Reshaping a nanobody against a BON domain-containing protein

The starting design is a nanobody that lies across a largely helical face of a BON domain-containing protein from Caldilinea. All structures and binding outcomes here are predictions, untested by experiment.

Target: MKIPFIGKSLQNFADDRLQAVARQALAADPMIPDADVFTVESAKGVIQLRGVVHSEAEKRRIETVIANALQTTGLKFERIANELRVVS

Starting design: QVQLVESGGGSVQAGGSLRLSCAASGKIDSNFILGWFRQAPGKEREGVAALLVIYGITYYADSVKGRFTVSLDNAKNTVYLQMNSLKPEDTALYYCAAKKINLNGKKVSSTYEYWGQGTQVTVSA

Folding the sequences together gives this model.
């Protein structure tokens, strides 16, 4: 029997740090004027983004900002789950 | 705490360069976000660039990415905005701003607390 997720089972994620870095990165981006309306949480290395945005470009910028910050800090993470909803 | 004074503004031709400086009177430590904003006549103030000091991460508005560079000189307690390939639409009053971040993992306010008085940049065609 093969263990299909052995690489993932060997990963320990610093979820509190991942959350903090992601939140700090959003607060730092001057093109995101009200970052505290978004929910940013990390569990088992999955950074979940929730909230409302007004364009696909804004949705993608928020994800890119967080991804770049996590990569720069060198923290291990599994993925970004972008559940931001585009309205209007 | 922190007082910010911008300098380095002026008039240049399109395609030219300027470097703005923002001298801080208080100690800028790693818990700061440092930003540059601009406001053209009749327009809302807009974000231009920012530096998340703790991780050395920079942010730029799409309209300036590749042309502007933000940096910090810790020894001089001074933030710079290097502006290259300037265009007439870059004409504005440029402000340096700073805010302190909360490192405990709670939501971080998006409001900047400290602002300079501004320095004018005028780019002629």
């Amino acid at each position: 029997m093969k263990i299909p997720f052995i690489g993932k089972s060997l990963q320990n994620f610093a979820d509190d740090r991942l959350q903090a870095v992601a939140r700090q990165a959003l607060a730092a981006d001057p093109m995101i004027p009200d970052a505290d309306v978004f929910t940013v949480e990390s569990a088992k290395g999955v950074i979940q983004l929730r909230g409302v945005v007004h364009s696909e470009a804004e949705k993608r910028r928020i994800e890119t900002v967080i991804a770049n910050a996590l990569q720069t800090t060198g923290l291990k993470f599994e993925r970004i789950a972008n559940e931001l909803r585009v309205v209007s | 705490q922190v007082q910010l004074v911008e300098s380095g503004g002026g008039s240049v031709q399109a395609g030219g360069s300027l470097r703005l400086s923002c001298a801080a009177s208080g100690k800028i430590d790693s818990n700061f976000i440092l930003g540059w904003f601009r406001q053209a006549p009749g327009k809302e103030r807009e974000g231009v660039a920012a530096l998340l000091v703790i991780y050395g991460i920079t942010y730029y508005a799409d309209s300036v990415k590749g042309r502007f560079t933000v940096s910090l000189d810790n020894a001089k307690n001074t933030v710079y905005l290097q502006m290259n390939s300037l265009k007439p639409e870059d004409t504005a009053l440029y402000y340096c701003a700073a805010k302190k971040i909360n490192l405990n993992g709670k939501k971080v306010s998006s409001t900047y607390e400290y602002w300079g008085q501004g320095t004018q940049v005028t780019v002629s065609a």

Numbering runs sequentially along each chain. In the binder's CDR2 loop, Leu52, Tyr55, Ile57 and Tyr59 cover a mostly nonpolar surface that includes target Val21, Ala28, Val65 and Ala69. CDR1 contributes Ile33, CDR3 reaches target Arg23, Gln24, Ala27 and Asp36, and framework Asp62 forms a salt bridge with target Arg61. Each variant is made from, and compared with, the best design so far, called the baseline.

Problem. What does I54W/I57Y do in CDR2?

Solution. Predicted binding is much weaker, with no reliable docking. Binder Ile54 has no lasting target contact, but Ile57 rests against target Ala69 and Thr72. A tyrosine ring may not fit there, though the tryptophan could also be responsible.

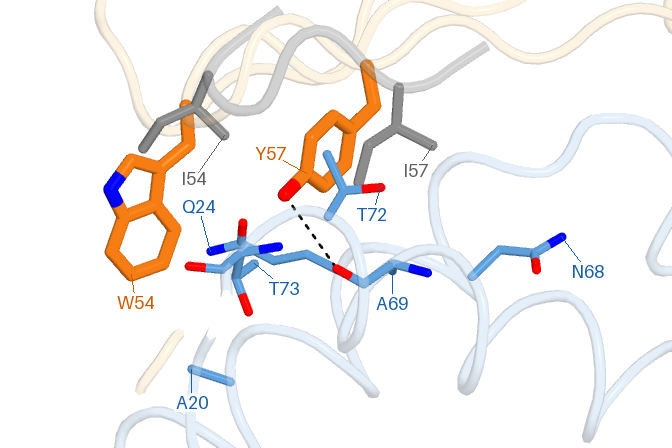
I54W/I57Y near target Ala69 and Thr72, with old side chains gray, new ones orange and target residues blue. In every panel, a dashed line is a polar contact in that particular model; the text goes by what most predictions agree on, which may be fewer bonds.

Problem. How does L52I/Y59K, in the same loop, fare?

Solution. It gives far weaker predicted binding and an uncertain pose. Binder Leu52 sits against target Gln24 and Ala28, while Tyr59 spans Ala25, Ala28, Asp29, Pro30 and Val65. Lysine probably covers that patch poorly, and isoleucine's earlier branch may add crowding.

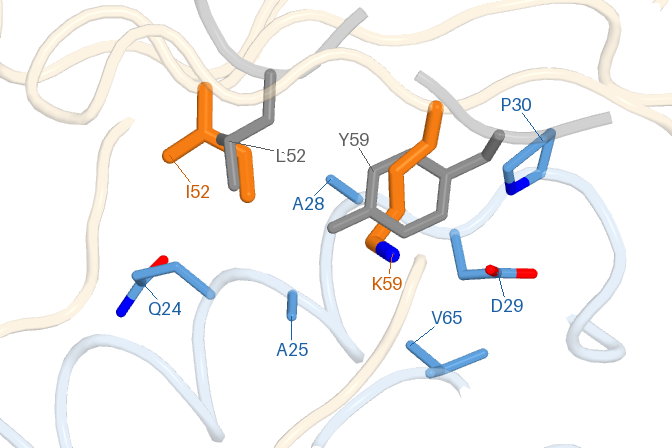
L52I/Y59K beside target Gln24, Ala28, Pro30 and Val65.

Problem. What about K99L/Y112F in CDR3?

Solution. Predicted binding drops sharply, leaving no dependable pose. Binder Lys99 donates a hydrogen bond to the target's Ala27 backbone, which leucine's side chain cannot do. Binder Tyr112 only grazes target Ala28, so the lysine is the likelier loss.

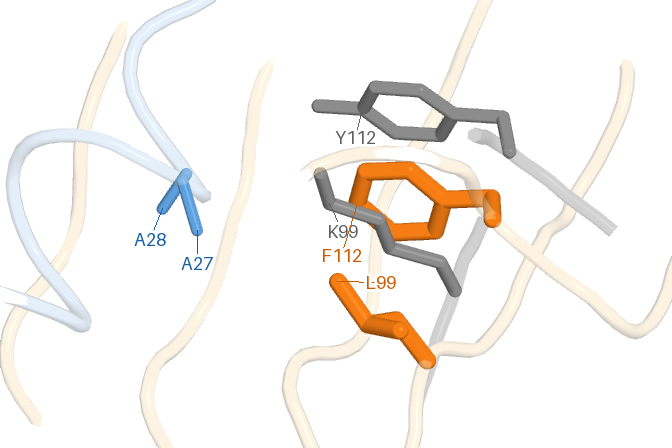
K99L/Y112F with target Ala27 and Ala28.

Problem. What follows from N31S/S109K, in CDR1 and CDR3?

Solution. Predicted binding is stronger, and this variant becomes the baseline. Binder position 31 makes no steady contact either way. Binder Ser109 brushes target Ala27, whereas Lys109 brushes Asp36. Opposite charges may help, but such light contacts do not explain the gain.

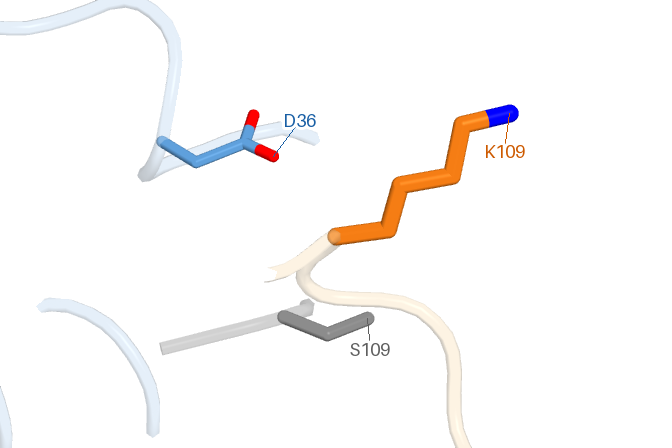
S109K near target Asp36.

Problem. How does Y55Q/L103T, in CDR2 and CDR3, compare?

Solution. Predicted binding is far weaker. Binder Gln55 keeps the tyrosine's hydrogen bond to target Gln24 but loses its packing against Val21 and Thr73. Binder Thr103 gives up leucine's faint touch on that glutamine, and neighbouring contacts shift. The hydrogen bond alone seems insufficient.

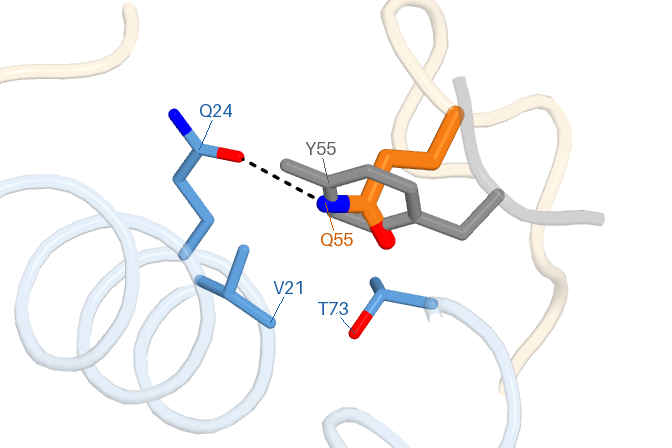
Y55Q with target Val21, Gln24 and Thr73.

Problem. What happens with A50W/N102Y, across those same loops?

Solution. Much weaker binding is predicted, without a settled pose. Binder Ala50 lies against target Pro30, where tryptophan may simply lack room. Binder Asn102 only skims target Gln24, although added bulk could matter there too.

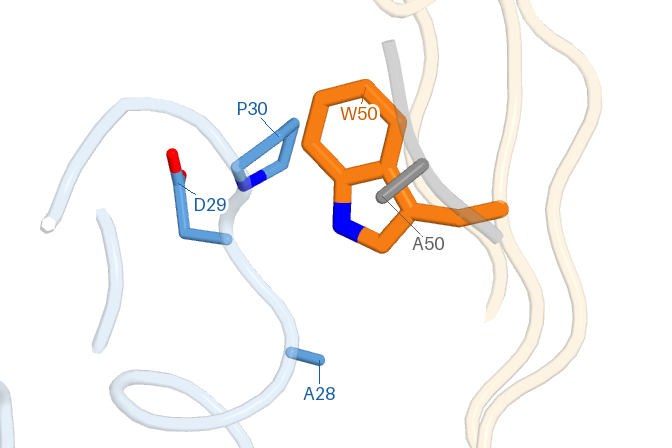
A50W beside target Ala28, Asp29 and Pro30.

Problem. And A50K/Y55V, both in CDR2?

Solution. Predicted binding is again far weaker, and the placement is unreliable. Lysine puts a long, charged chain where alanine meets target Pro30. Valine lacks both tyrosine's reach and its hydroxyl for target Gln24. Either swap could account for the result.

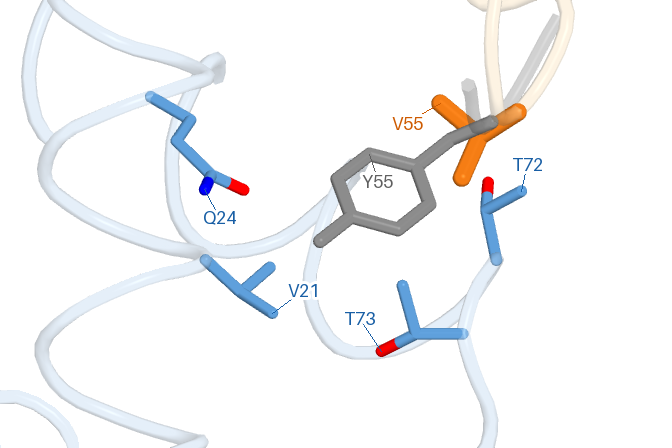
Y55V laid onto the earlier pose, with target Val21, Gln24 and Thr73.

Problem. Where does the CDR3 pair K99H/Y112D lead?

Solution. It leads to much weaker predicted binding and no trustworthy pose. Histidine can donate hydrogen bonds but may be too short to reach the target's Ala27 backbone. Aspartate, meanwhile, replaces a ring near target Ala28 with a charge.

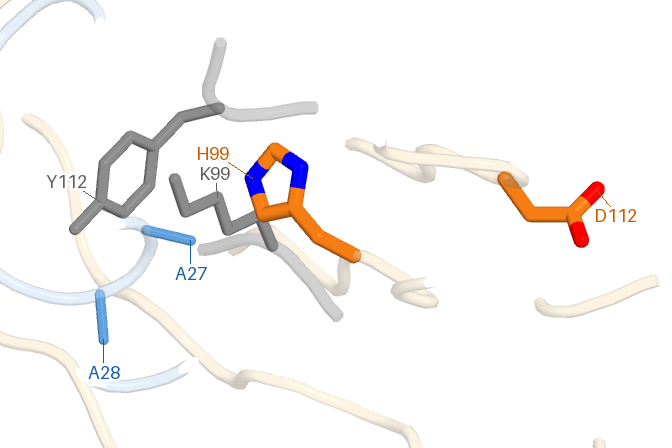
K99H/Y112D near target Ala27 and Ala28.

Problem. What do the nonpolar swaps A50V/L103I bring?

Solution. Predicted binding falls steeply, and docking is uncertain. Binder Leu103 hardly meets target Gln24, so suspicion falls on the valine facing target Pro30. All three larger residues at binder position 50 fare poorly, suggesting a tight space, though none is tested alone.

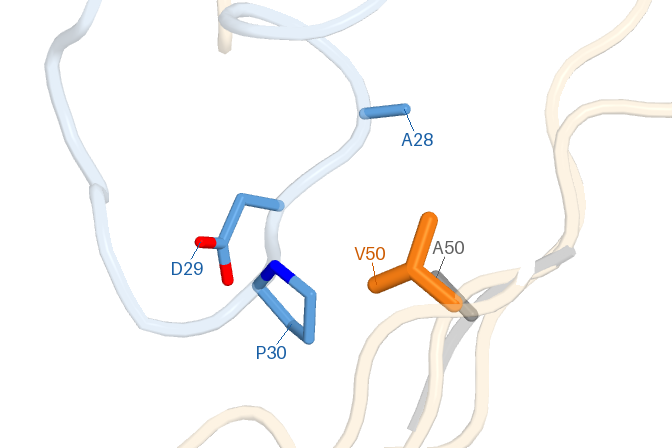
A50V laid onto the earlier pose, beside target Ala28, Asp29 and Pro30.

Problem. What is the effect of I33L/Y55F, in CDR1 and CDR2?

Solution. Predicted binding is much weaker. Binder Leu33 retains target Ala28 but loses isoleucine's contact with Ala27. Binder Phe55 keeps target Val21 and Thr73 and adds Arg17, yet cannot hydrogen bond to Gln24. Binder Lys65 also nears the like-charged target Arg61. Taken with Y55Q, this suggests that position 55 needs both ring and hydroxyl.

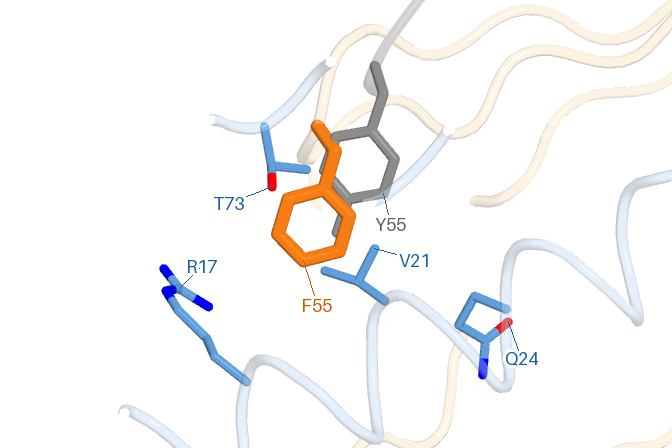
Y55F with target Arg17, Val21, Gln24 and Thr73.

Problem. How does Y55R/S110Y, in CDR2 and CDR3, perform?

Solution. Its predicted binding is far weaker, with no convincing pose. Arginine puts a flexible, charged chain where tyrosine covers target Val21. In the baseline, binder Ser110 nestles against target Asp34 and hydrogen bonds to the Ala35 and Asp36 backbone, a close fit that tyrosine might disrupt.

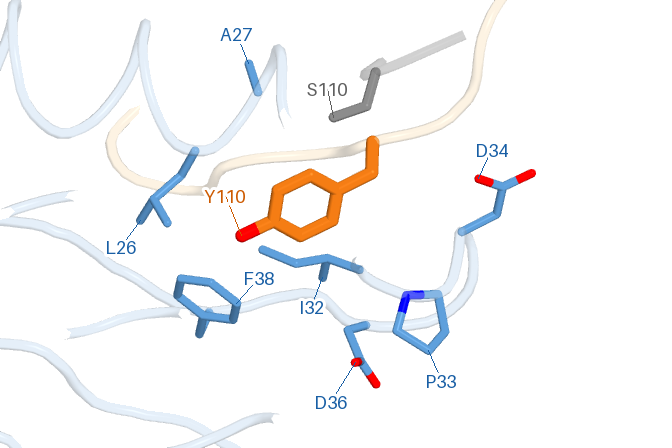
S110Y near target Asp34, Asp36 and Phe38.

Problem. What comes of I33L/Y59D, in CDR1 and CDR2?

Solution. Predicted binding weakens greatly, and the pose is unresolved. In the baseline, binder Tyr59 packs broadly and hydrogen bonds to the target's Ala25 backbone. Aspartate is shorter and would bring negative charge near target Asp29. Leucine at binder position 33 may again cost the contact with target Ala27.

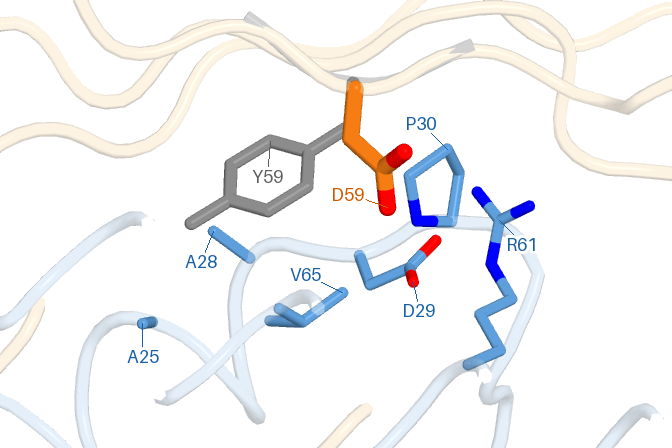
Y59D laid onto the earlier pose, with target Ala25, Asp29, Pro30 and Val65.

Problem. What does L34A/V108I, in CDR1 and CDR3, change?

Solution. Stronger binding is predicted, so both swaps enter the baseline. Binder Val108 only grazes target Asp36, whereas Ile108 packs against Arg23, Ala27, Ala35 and Asp36. Binder Leu103 gains a backbone hydrogen bond to target Gln24, while Tyr59 and Lys107 each lose a hydrogen bond. Isoleucine's extra carbon plausibly fills a gap, but binder Ala34, despite having no steady target contact, may help indirectly.

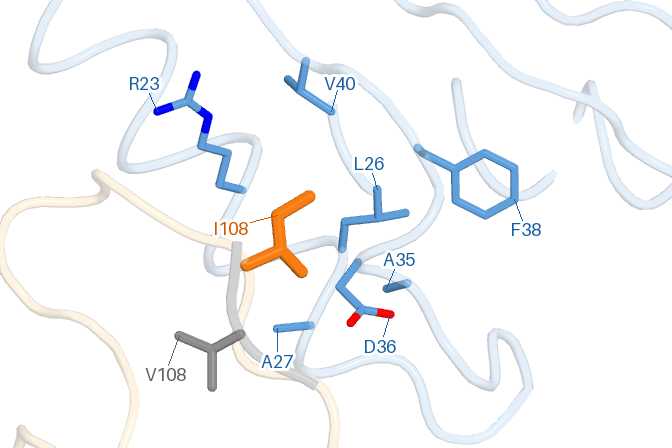
V108I with the old binder laid onto the new pose, among target Arg23, Ala27, Ala35 and Asp36.

Problem. How do the CDR3 serines of I101S/G105S fare?

Solution. Predicted binding is much weaker. Binder Ser101 trades isoleucine's packing on target Gln24 for a hydrogen bond, and Ser105 loses glycine's backbone bond to target Arg23. Backbone bonds from binder Asn102 and Leu103 to target Gln24 also vanish, as does the framework salt bridge. The loop appears to have shifted.

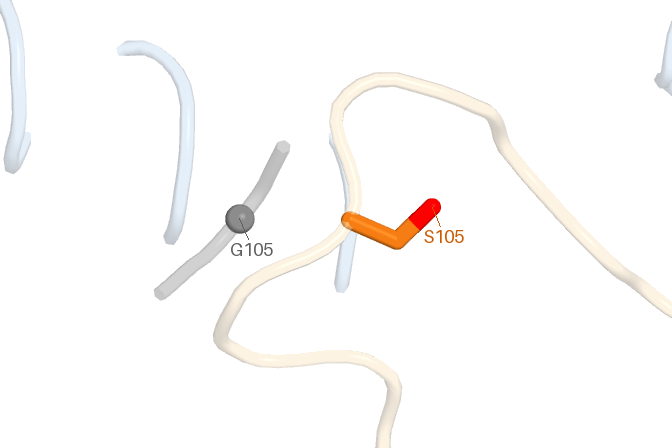
G105S with the old binder laid onto the new pose and no target residue close enough to draw.

Problem. What about G105P/K106R in that loop?

Solution. Predicted binding is essentially unchanged, and the baseline stays. Binder Pro105 keeps the backbone bond to target Arg23 and packs against Ala20, Arg23 and Gln24. Binder Arg106 adds a backbone bond to that arginine, which lysine scarcely touches. Losses elsewhere, including the framework salt bridge, may cancel these gains.

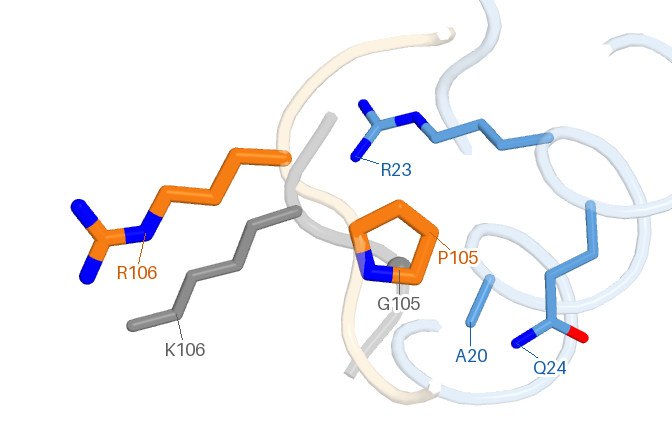
G105P/K106R with target Ala20, Arg23 and Gln24.

Problem. What results from L52Y/Y112L, in CDR2 and CDR3?

Solution. Predicted binding is far weaker, with no reliable pose. Tyrosine may overfill the space binder Leu52 occupies against target Gln24 and Ala28. Binder Tyr112 has little target contact, yet every variant replacing it fares poorly, so it might support the loop.

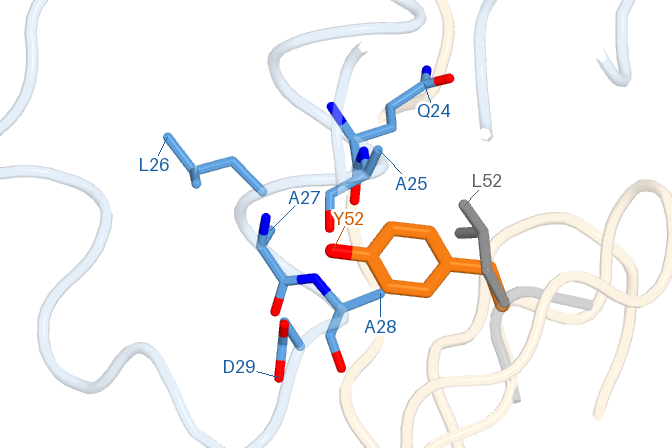
L52Y laid onto the earlier pose, beside target Gln24 and Ala28.

The best design carries N31S/L34A/V108I/S109K. Its modelled interface is confident, and its predicted binding is much stronger than the starting design's.

Final design: QVQLVESGGGSVQAGGSLRLSCAASGKIDSSFIAGWFRQAPGKEREGVAALLVIYGITYYADSVKGRFTVSLDNAKNTVYLQMNSLKPEDTALYYCAAKKINLNGKKIKSTYEYWGQGTQVTVSA

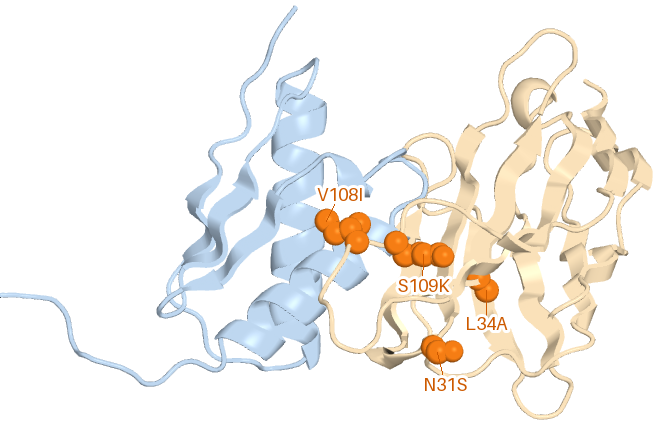
The final complex, with the target pale blue, the binder pale orange and the changed side chains as orange spheres.

Because the swaps come in pairs, preferences at single positions remain inferences. The predictions favor a snug nonpolar cover over target Ala27, Ala28, Pro30 and their surroundings: binder Ile33, Leu52 and Ile57, a small Ala50 and a broad Tyr59. Binder Tyr55 supplies both a ring for target Val21 and a hydroxyl for Gln24, while Asp62 pairs with target Arg61.

In CDR3, they favor a long donor, Lys99, for the target's Ala27 backbone, nonpolar Ile101 against target Gln24, and Ile108 between target Arg23 and Asp36. Glycine or proline at binder position 105 preserves the backbone bond to target Arg23. The predictions argue against bulk at binder positions 50, 52, 57 and 110, charge in place of Tyr55 or Tyr59, and replacing Tyr112.